A valine flanked by two glycines marks the binding site on this target, a DUF2285 domain-containing protein from Sphingomonadaceae. Its loop lies beside helices bearing several acidic side chains. The binder is an antibody Fv. All structures and binding effects described here come from computation, not experiment.

Target: MRIKMSEVMDVAPGVGTSVTDYDRRHLALYAALLDADAAQTCWREAAATLMHLDPSNEKAEVCWKSHLERARWIVGDGLADAVAMFGSGSASSA

Starting Fv: VH: EVQLQQSGPELVKPGASVKMSCKASGYTSTSKEIHWVKQKPGQGLEWIGFIYIDTELTKYNEKFKGKATLTSDKSSSTAYMELSSLTSKDSAVYYCARFKGSPGTSSYWGQGTTLTVSS VL: DVLMTQTPLSLPVSLGDQASISCRSSQSLSNSDGNNNFEWYLQKPGQSPKLLIYKASNLASGVPDRFSGSGSGTDFTLKISRVEAEDLGVYYCFQASGNTVTFGGGTKLEIK

Backbone model:
Amino acid sequence: MRIKMSEVMDVAPGVGTSVTDYDRRHLALYAALLDADAAQTCWREAAATLMHLDPSNEKAEVCWKSHLERARWIVGDGLADAVAMFGSGSASSA
Amino acid sequence: EVQLQQSGPELVKPGASVKMSCKASGYTSTSKEIHWVKQKPGQGLEWIGFIYIDTELTKYNEKFKGKATLTSDKSSSTAYMELSSLTSKDSAVYYCARFKGSPGTSSYWGQGTTLTVSS
Amino acid sequence: DVLMTQTPLSLPVSLGDQASISCRSSQSLSNSDGNNNFEWYLQKPGQSPKLLIYKASNLASGVPDRFSGSGSGTDFTLKISRVEAEDLGVYYCFQASGNTVTFGGGTKLEIK
Repeated sequence: MRIKMSEVMDVAPGVGTSVTDYDRRHLALYAALLDADAAQTCWREAAATLMHLDPSNEKAEVCWKSHLERARWIVGDGLADAVAMFGSGSASSA
Repeated sequence: EVQLQQSGPELVKPGASVKMSCKASGYTSTSKEIHWVKQKPGQGLEWIGFIYIDTELTKYNEKFKGKATLTSDKSSSTAYMELSSLTSKDSAVYYCARFKGSPGTSSYWGQGTTLTVSS
Repeated sequence: DVLMTQTPLSLPVSLGDQASISCRSSQSLSNSDGNNNFEWYLQKPGQSPKLLIYKASNLASGVPDRFSGSGSGTDFTLKISRVEAEDLGVYYCFQASGNTVTFGGGTKLEIK
């Protein structure tokens, strides 16, 4: 799965409101980060291998952590919004 | 239901620092982000930054870097904001907030903490 | 940074009037799916702000249907079909499409 690291922001955008086009472009990264987290991969390894960051750079941990937190939001509170945006445009609300 | 309870009003002298709190309860998600917002008397809302309580990941409005420091205590689900080198320009109501995270939910705001910086 | 410009600053009305508030952003807030990362908030006197409208046109929970939102891209409008006393306060537009948050300058809805 190819991840476009030149488009990765220092802190994941879209804080607290809705799924964005940034999320659409980085869904593969989010899935990889969640899988690595579930496998208990250390953040230095995940940042280096999945995000192509230098783990000795102080900004690498922030970048990794913010994208992992965004991924967690996508599969949690943001899931209905993500399904609506990534699906055929159908949304169900409870 | 998310509830945000802020610490009480503060009266401080110029040059001091102050630390205020925002206790979060009712979170059902793994992501516990808390935003901080400034409102000077009779003026609009100005975003300061956010913090994830569990990880202490932060992002600041550039205007508030060096003025505000966001921290948290995971065990008590409490976010903190410290304001340093206070001047009269820092007198305001400060809100903590959780913005809407999914369709059909509401945003949640604390009741505000009034800071008065007076000589 | 995304700038949010609201007009008017003050909107005096009589109860029962229609009201219309505009907000313009310095950058497009549209996603490729047609949704907009744009919200309206109301702050009643002495209260914290409350969400009125999300994704530019969707009413938040508990918001009466006399409120409506429209617009896309950079131009957004909030309308109140029949202003009631409980609607008085300051209205703010809001965006968080990037990793920062911006509020508009506010529009005070007040009695003539």

Binder residues carry H: or L: for the heavy or light chain, numbered sequentially along each; unprefixed residues belong to the target. Each mutant is built on, and compared with, the best design so far, called the working design.

## H:Leu57Val + H:Lys100Arg + L:Ala96Gly

H:Leu57 rests on Val62, Lys65 and Ser66. H:Lys100, in CDR-H3, makes a backbone hydrogen bond with Gly16, and L:Ala96 grazes the valine loop.

The mutant is predicted to bind better and becomes the working design. H:Val57 gives up Val62, while H:Arg100 hydrogen-bonds to the Thr17 backbone and forms a salt bridge with Asp81. Arginine's long reach and multiple donors plausibly contribute.

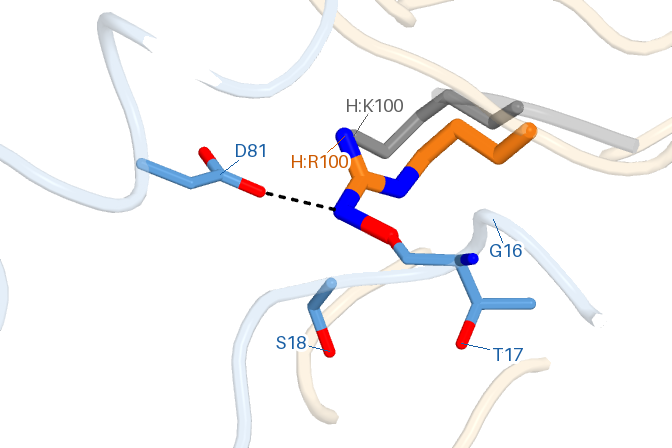
H:Lys100Arg near Gly16, Thr17 and Asp81, with the old side chain gray, the new one orange and target residues blue. Only one of the repeated predictions is pictured each time, with dashes for its possible hydrogen bonds; only those that persist from model to model count as bonds in the text.

## H:Ser31Tyr + H:Phe99Tyr + L:Phe94Ile

H:Ser31 hydrogen-bonds to Glu69, H:Phe99 skims Val15 through Thr17, and L:Phe94 lies against Thr17.

The predicted effect is strongly negative. The tyrosines add packing, H:Tyr31 on Glu69 and Trp73 and H:Tyr99 on Gly16 and Thr17. This may not repay the lost hydrogen bond and L:Ile94's failure to reach the target steadily.

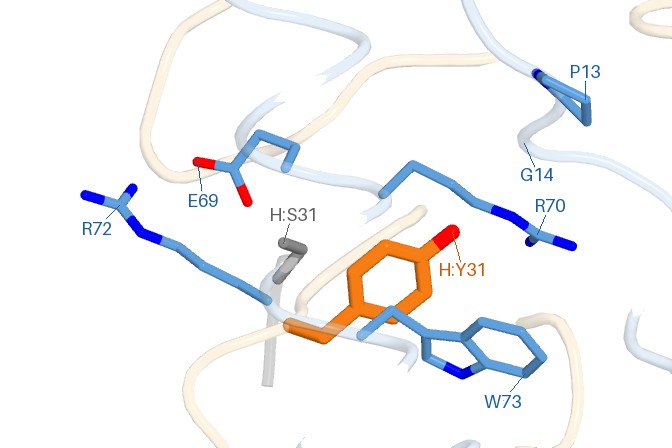
H:Ser31Tyr beside Glu69, Arg72 and Trp73.

## L:Asn31Asp + L:Gly96Ala

L:Asn31, in CDR-L1, touches Thr20, Asp21 and Met85 and bonds to the Asp21 backbone. L:Gly96 sits lightly against Val15 and Thr17.

This pair is expected to hurt badly, and no reliable binding arrangement emerges. With this position held close to Asp21, a carboxylate may be repelled, though the restored methyl group could also matter.

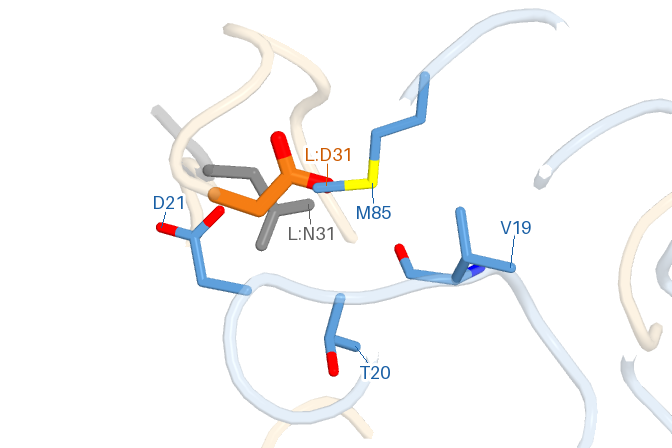
L:Asn31Asp overlaid on the earlier pose, near Thr20, Asp21 and Met85.

## H:His35Ala + H:Phe50His + H:Thr55Asn + H:Ser102Asn

H:His35 and H:Phe50 cover Val15 and Gly14, respectively. H:Thr55 contacts Glu69 and bonds to Lys65 through its backbone, while H:Ser102 brushes Asp77.

The combination is predicted to destabilize the complex severely, leaving its geometry uncertain. Removing the histidine ring and making its neighbor more polar may leave the valine loop poorly supported.

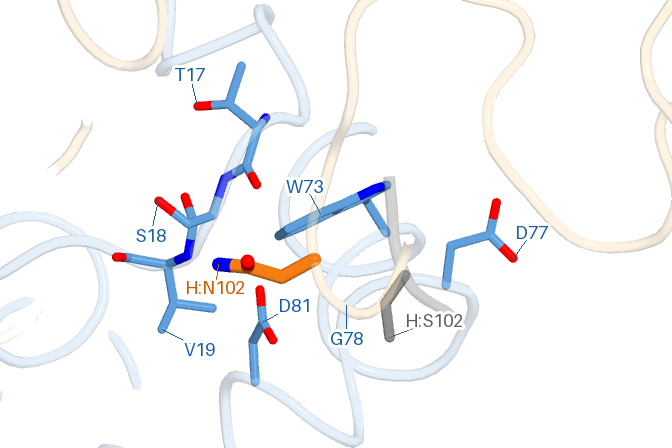
H:Ser102Asn overlaid on the earlier pose, near Trp73, Asp77 and Asp81.

## H:Glu33Thr + H:Arg100Lys + L:Asp33Asn

H:Glu33 has only faint contact with Gly14 through Gly16. H:Arg100 holds Thr17 and Asp81, and L:Asp33 leans on Met85.

The mutant is predicted to bind worse. H:Thr33 meets Val15 and L:Asn33 keeps Met85, but H:Lys100 loses the hydrogen bonds and salt bridge. That loss is the likeliest cause, suggesting that positive charge alone is insufficient here.

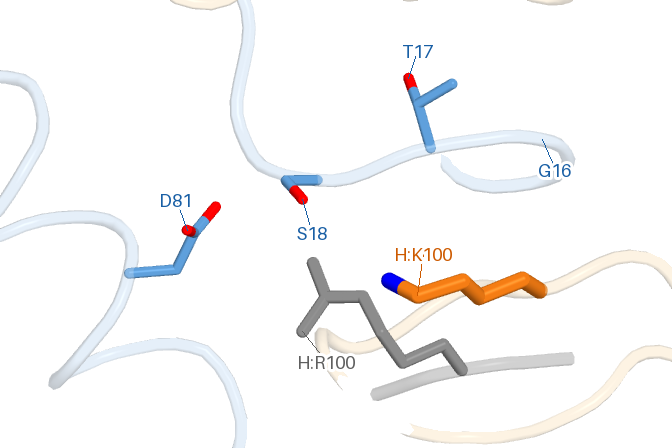
H:Arg100Lys beside Gly16, Thr17 and Asp81.

## H:Thr30Lys + H:Phe50Tyr + L:Ser32Arg + L:Gly96Ile

H:Thr30 has no lasting target contact, and H:Phe50 covers Gly14. L:Ser32 hydrogen-bonds to Asp21, while L:Gly96 lies just within reach of Val15 and Thr17.

These mutations are predicted to be very harmful, and the complex cannot be modelled with confidence. Isoleucine may crowd the valine loop, or arginine may be repelled by Arg24.

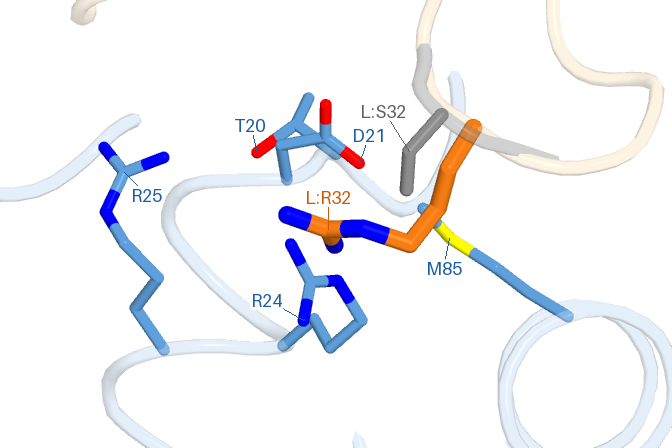
L:Ser32Arg overlaid on the earlier pose, near Asp21, Arg24 and Arg25.

## H:Glu33Ile + H:Phe50Leu + L:Ser32Asn + L:Asp33Asn

H:Glu33 and H:Phe50 border the valine loop. L:Ser32 bonds to Asp21, and L:Asp33 contacts Met85.

The set is predicted to stabilize the complex and is carried forward. H:Leu50 packs against Val15, H:Ile33 lightly meets Val15 and Trp73, and H:His35 gains a bond to the Val15 backbone. L:Asn33 bonds to the Met85 backbone, although L:Asn31 and L:Asn32 lose their bonds to Asp21. Removing two carboxylates near nonpolar side chains probably makes burial easier.

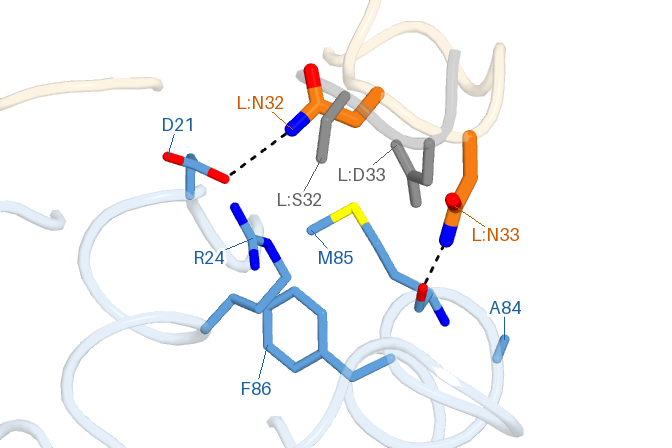
L:Asp33Asn and L:Ser32Asn near Asp21, Arg24 and Met85.

## L:Phe94Leu + L:Gly96Ser

Both CDR-L3 positions face Thr17. L:Phe94 presses against it, and the L:Gly96 backbone now hydrogen-bonds to Thr17 and Ser18.

A large destabilization is predicted, with no trustworthy pose. Leucine may not replace the flat ring, and even serine could hinder the close backbone approach that glycine allows.

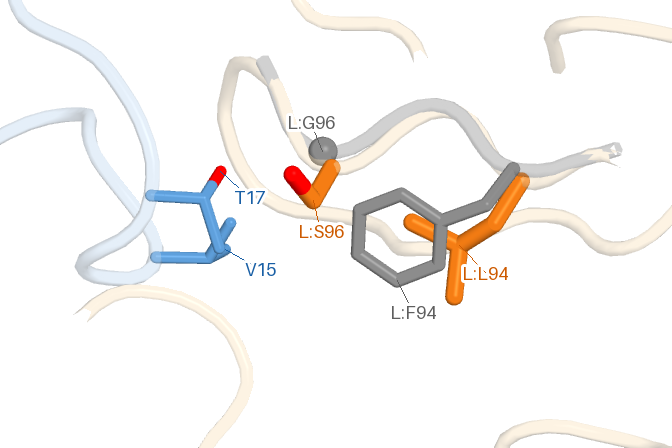
L:Gly96Ser and L:Phe94Leu overlaid on the earlier pose, beside Val15 and Thr17.

## H:Tyr52Asn + H:Lys59Phe + H:Ser102His + L:Thr100Trp

H:Tyr52 rests on Glu69, and H:Lys59 bonds to the backbone of Ala12 and Gly14. H:Ser102 pairs backbones with Asp77, while L:Thr100 grazes Val15.

The mutant is predicted to bind far worse. The binder shifts: H:Phe59 lands on Lys65, Ser66 and Glu69, H:His102 on Ala80 and L:Trp100 on Val11. H:Asn52 bonds to Glu69, but H:His35 leaves Val15. The new contacts apparently cannot replace the original grip on the loop.

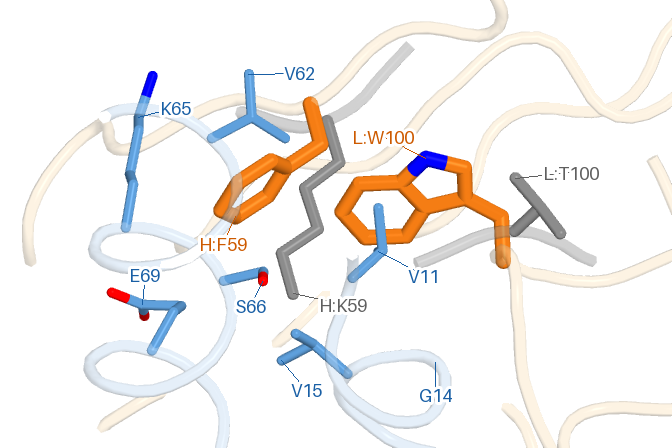
H:Lys59Phe and L:Thr100Trp near Val11, Lys65 and Glu69, with the old binder overlaid on the new pose.

## H:Ile33Met + H:Lys59Gln

H:Ile33 lightly touches Val15, Gly16 and Trp73, and H:Lys59 bonds to Ala12 and Gly14.

The predicted effect is large and negative. Yet H:Met33 packs more fully, and H:Gln59 keeps both bonds while adding Val11. H:Thr30 does leave Arg72, but the contacts hardly explain the result. Losing lysine's charge or isoleucine's rigidity might matter.

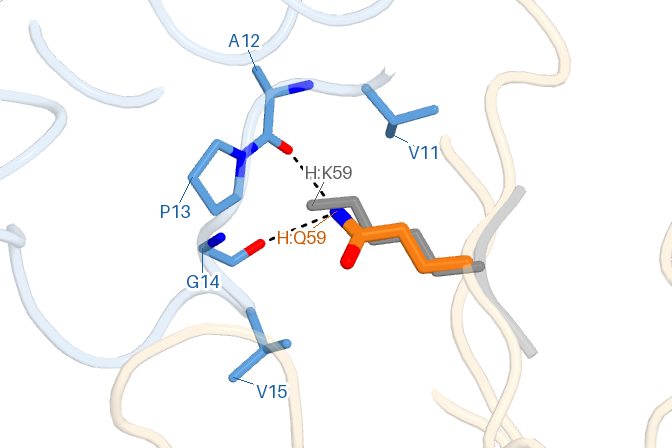
H:Lys59Gln beside Val11, Ala12 and Gly14.

## H:Asp54Arg + H:Lys59Val + H:Gly101Arg + H:Ser102Val

H:Asp54 skims Glu69, and H:Lys59 holds the loop backbone. H:Gly101 brushes Gly16 and Asp77, while H:Ser102 nestles against Asp77 and Gly78.

The changes are expected to hurt greatly, and the binder's placement becomes uncertain. Arginines might complement the nearby acids, but replacing glycine could distort CDR-H3, and valine cannot supply lysine's side-chain bonds.

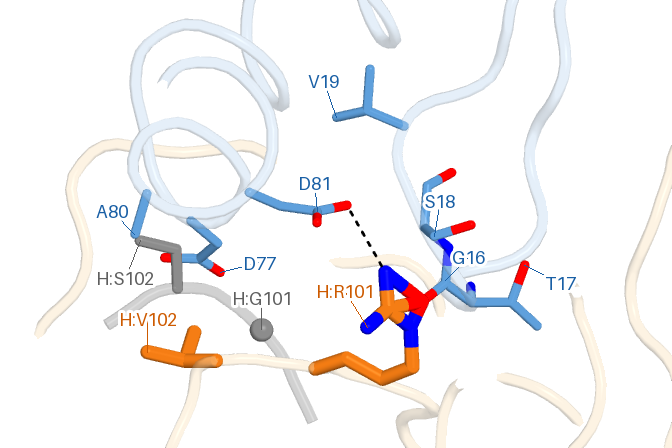
H:Ser102Val and H:Gly101Arg near Gly16, Asp77 and Asp81.

## H:Thr30Lys + L:Gly98Glu

H:Thr30 contacts Arg72 and bonds to its backbone. L:Gly98 makes a backbone hydrogen bond with Gly14.

The pair is predicted to be helpful and joins the working design. L:Glu98 preserves the Gly14 bond and adds packing on Pro13, a plausible source of the gain. H:Lys30 still touches Arg72, though it brings like charges together and may simply be tolerated.

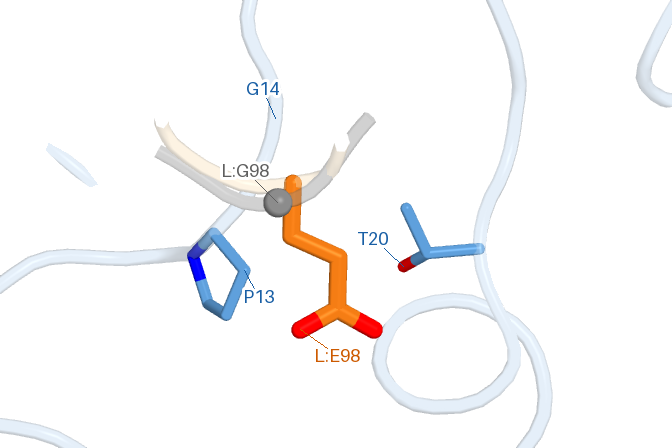
L:Gly98Glu beside Pro13, Gly14 and Thr20.

## H:Arg98His + L:Asn31Asp + L:Asn33Ile + L:Ser97Asn

H:Arg98 forms a salt bridge with Asp77, and L:Asn33 contacts Met85 and its backbone. L:Ser97 grazes Val15, while L:Asn31 no longer engages the target steadily.

This mutant is predicted to bind better and becomes the working design. L:Ile33 settles among Val19, Thr20, Asp21, Arg24, Met85 and Phe86, and filling this partly hydrophobic patch probably helps. L:Asn35 gains a bond to the Val19 backbone, and H:His98 hydrogen-bonds to Asp77. L:Asp31 now only brushes Val19, which may explain why it is tolerated this time.

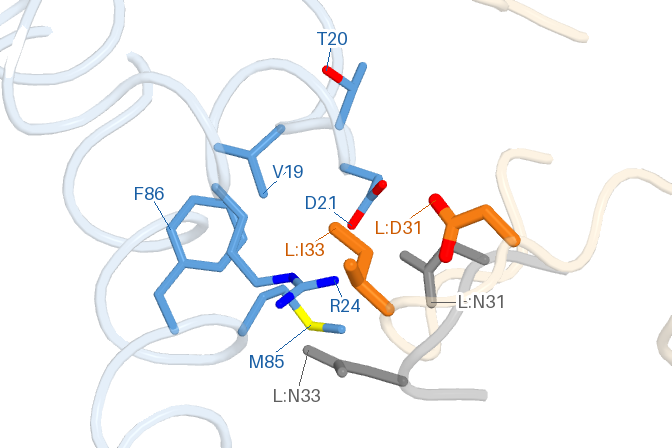
L:Asn33Ile and L:Asn31Asp near Val19, Met85 and Phe86, with the old binder overlaid on the new pose.

## L:Asn32Arg + L:Asn35Met + L:Phe94Tyr + L:Gly96Tyr

L:Asn32 rests on Asp21, and L:Asn35 holds Val19 and Met85. L:Phe94 and L:Gly96 face Thr17.

The set is predicted to be very harmful. L:Arg32 forms a salt bridge with Asp21 but approaches Arg24. L:Met35 disengages, L:Tyr94 nearly loses Thr17, and H:His98 releases Asp77 as the binder moves. L:Tyr96, now against Val15, Thr17 and Ser18, may force that shift.

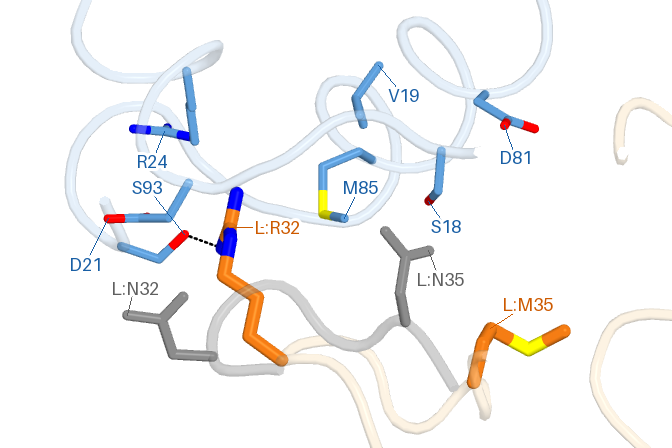
L:Asn32Arg and L:Asn35Met near Val19, Asp21, Arg24 and Met85.

## H:Ile33Tyr + H:Lys59Phe + L:Asn32Ala + L:Asn97Met

H:Ile33 lies against Trp73, and H:Lys59 bonds to Ala12 and Gly14. L:Asn32 contacts Asp21, while L:Asn97 skims Gly14 and Val15.

Binding is predicted to be worse. H:Tyr33 bonds to Asp77 and H:Phe59 packs on the loop, but L:Ala32 leaves Asp21. The loop also loses its hydrogen bonds from H:Lys59 and H:His35, which may outweigh the added aromatic contacts.

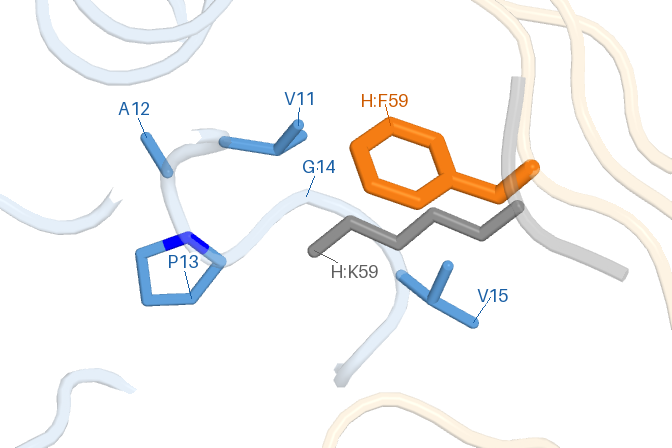
H:Lys59Phe beside Val11, Gly14 and Val15.

## H:Leu50Phe + H:His98Arg + H:Gly104Ser + L:Ile33Asn

H:Leu50 covers Val15, H:His98 bonds to Asp77, and L:Ile33 occupies the Met85 patch. H:Gly104 makes no stable contact.

The predicted effect is strongly negative, with no dependable pose. Three mutations restore residues that worked in earlier settings, so context seems important. Losing isoleucine's packing could contribute, as could restricting CDR-H3 with serine.

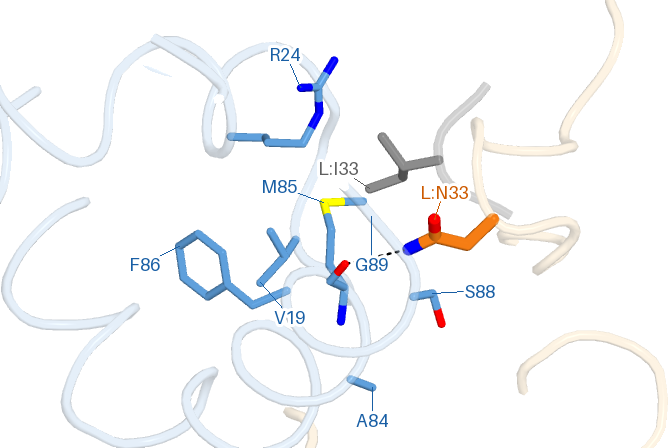
L:Ile33Asn near Val19, Arg24, Met85 and Phe86.

## What the target wants

The best design is the one that introduces L:Ile33. It is predicted to bind far better than the starting Fv, with a confidently modelled interface.

Final Fv: VH: EVQLQQSGPELVKPGASVKMSCKASGYTSKSKIIHWVKQKPGQGLEWIGLIYIDTEVTKYNEKFKGKATLTSDKSSSTAYMELSSLTSKDSAVYYCAHFRGSPGTSSYWGQGTTLTVSS VL: DVLMTQTPLSLPVSLGDQASISCRSSQSLSDNIGNNNFEWYLQKPGQSPKLLIYKASNLASGVPDRFSGSGSGTDFTLKISRVEAEDLGVYYCFQGNENTVTFGGGTKLEIK

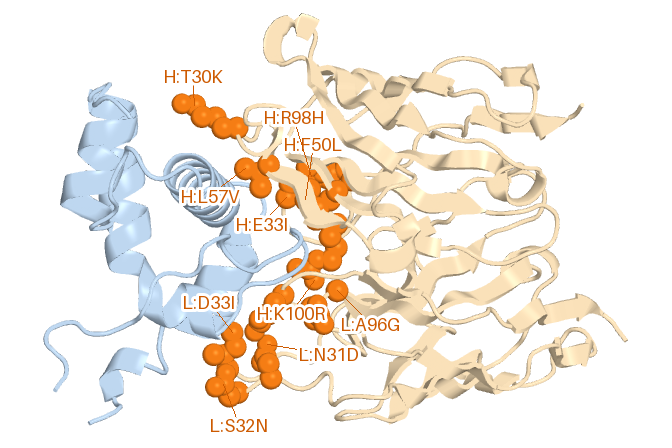
The final complex, with the target pale blue, the binder pale orange and side chains that differ from the start as orange spheres.

Because mutations come in groups, individual preferences remain inferences. The predictions favor gripping the valine loop with both nonpolar packing and backbone hydrogen bonds. H:Leu50 and H:His35 cover Val15, while H:His35, H:Lys59, H:Arg100 and L:Glu98 bond to the loop's main chain. Near Thr17, they favor the ring of L:Phe94 beside the minimal L:Gly96.

Around the loop, they favor branched hydrophobic side chains: L:Ile33 at Met85 and Phe86, and H:Ile33 at Trp73. Polar partners complete the site, with H:His98 at Asp77, L:Lys55 at Asp81 and L:Asn35 at the Val19 backbone.

They disfavor enlarging L:Gly96, replacing H:Lys59 or L:Phe94, and placing arginine at L:32, where Arg24 adjoins Asp21. Added bulk is generally predicted to be a poor trade when it costs the hydrogen bonds that hold the loop.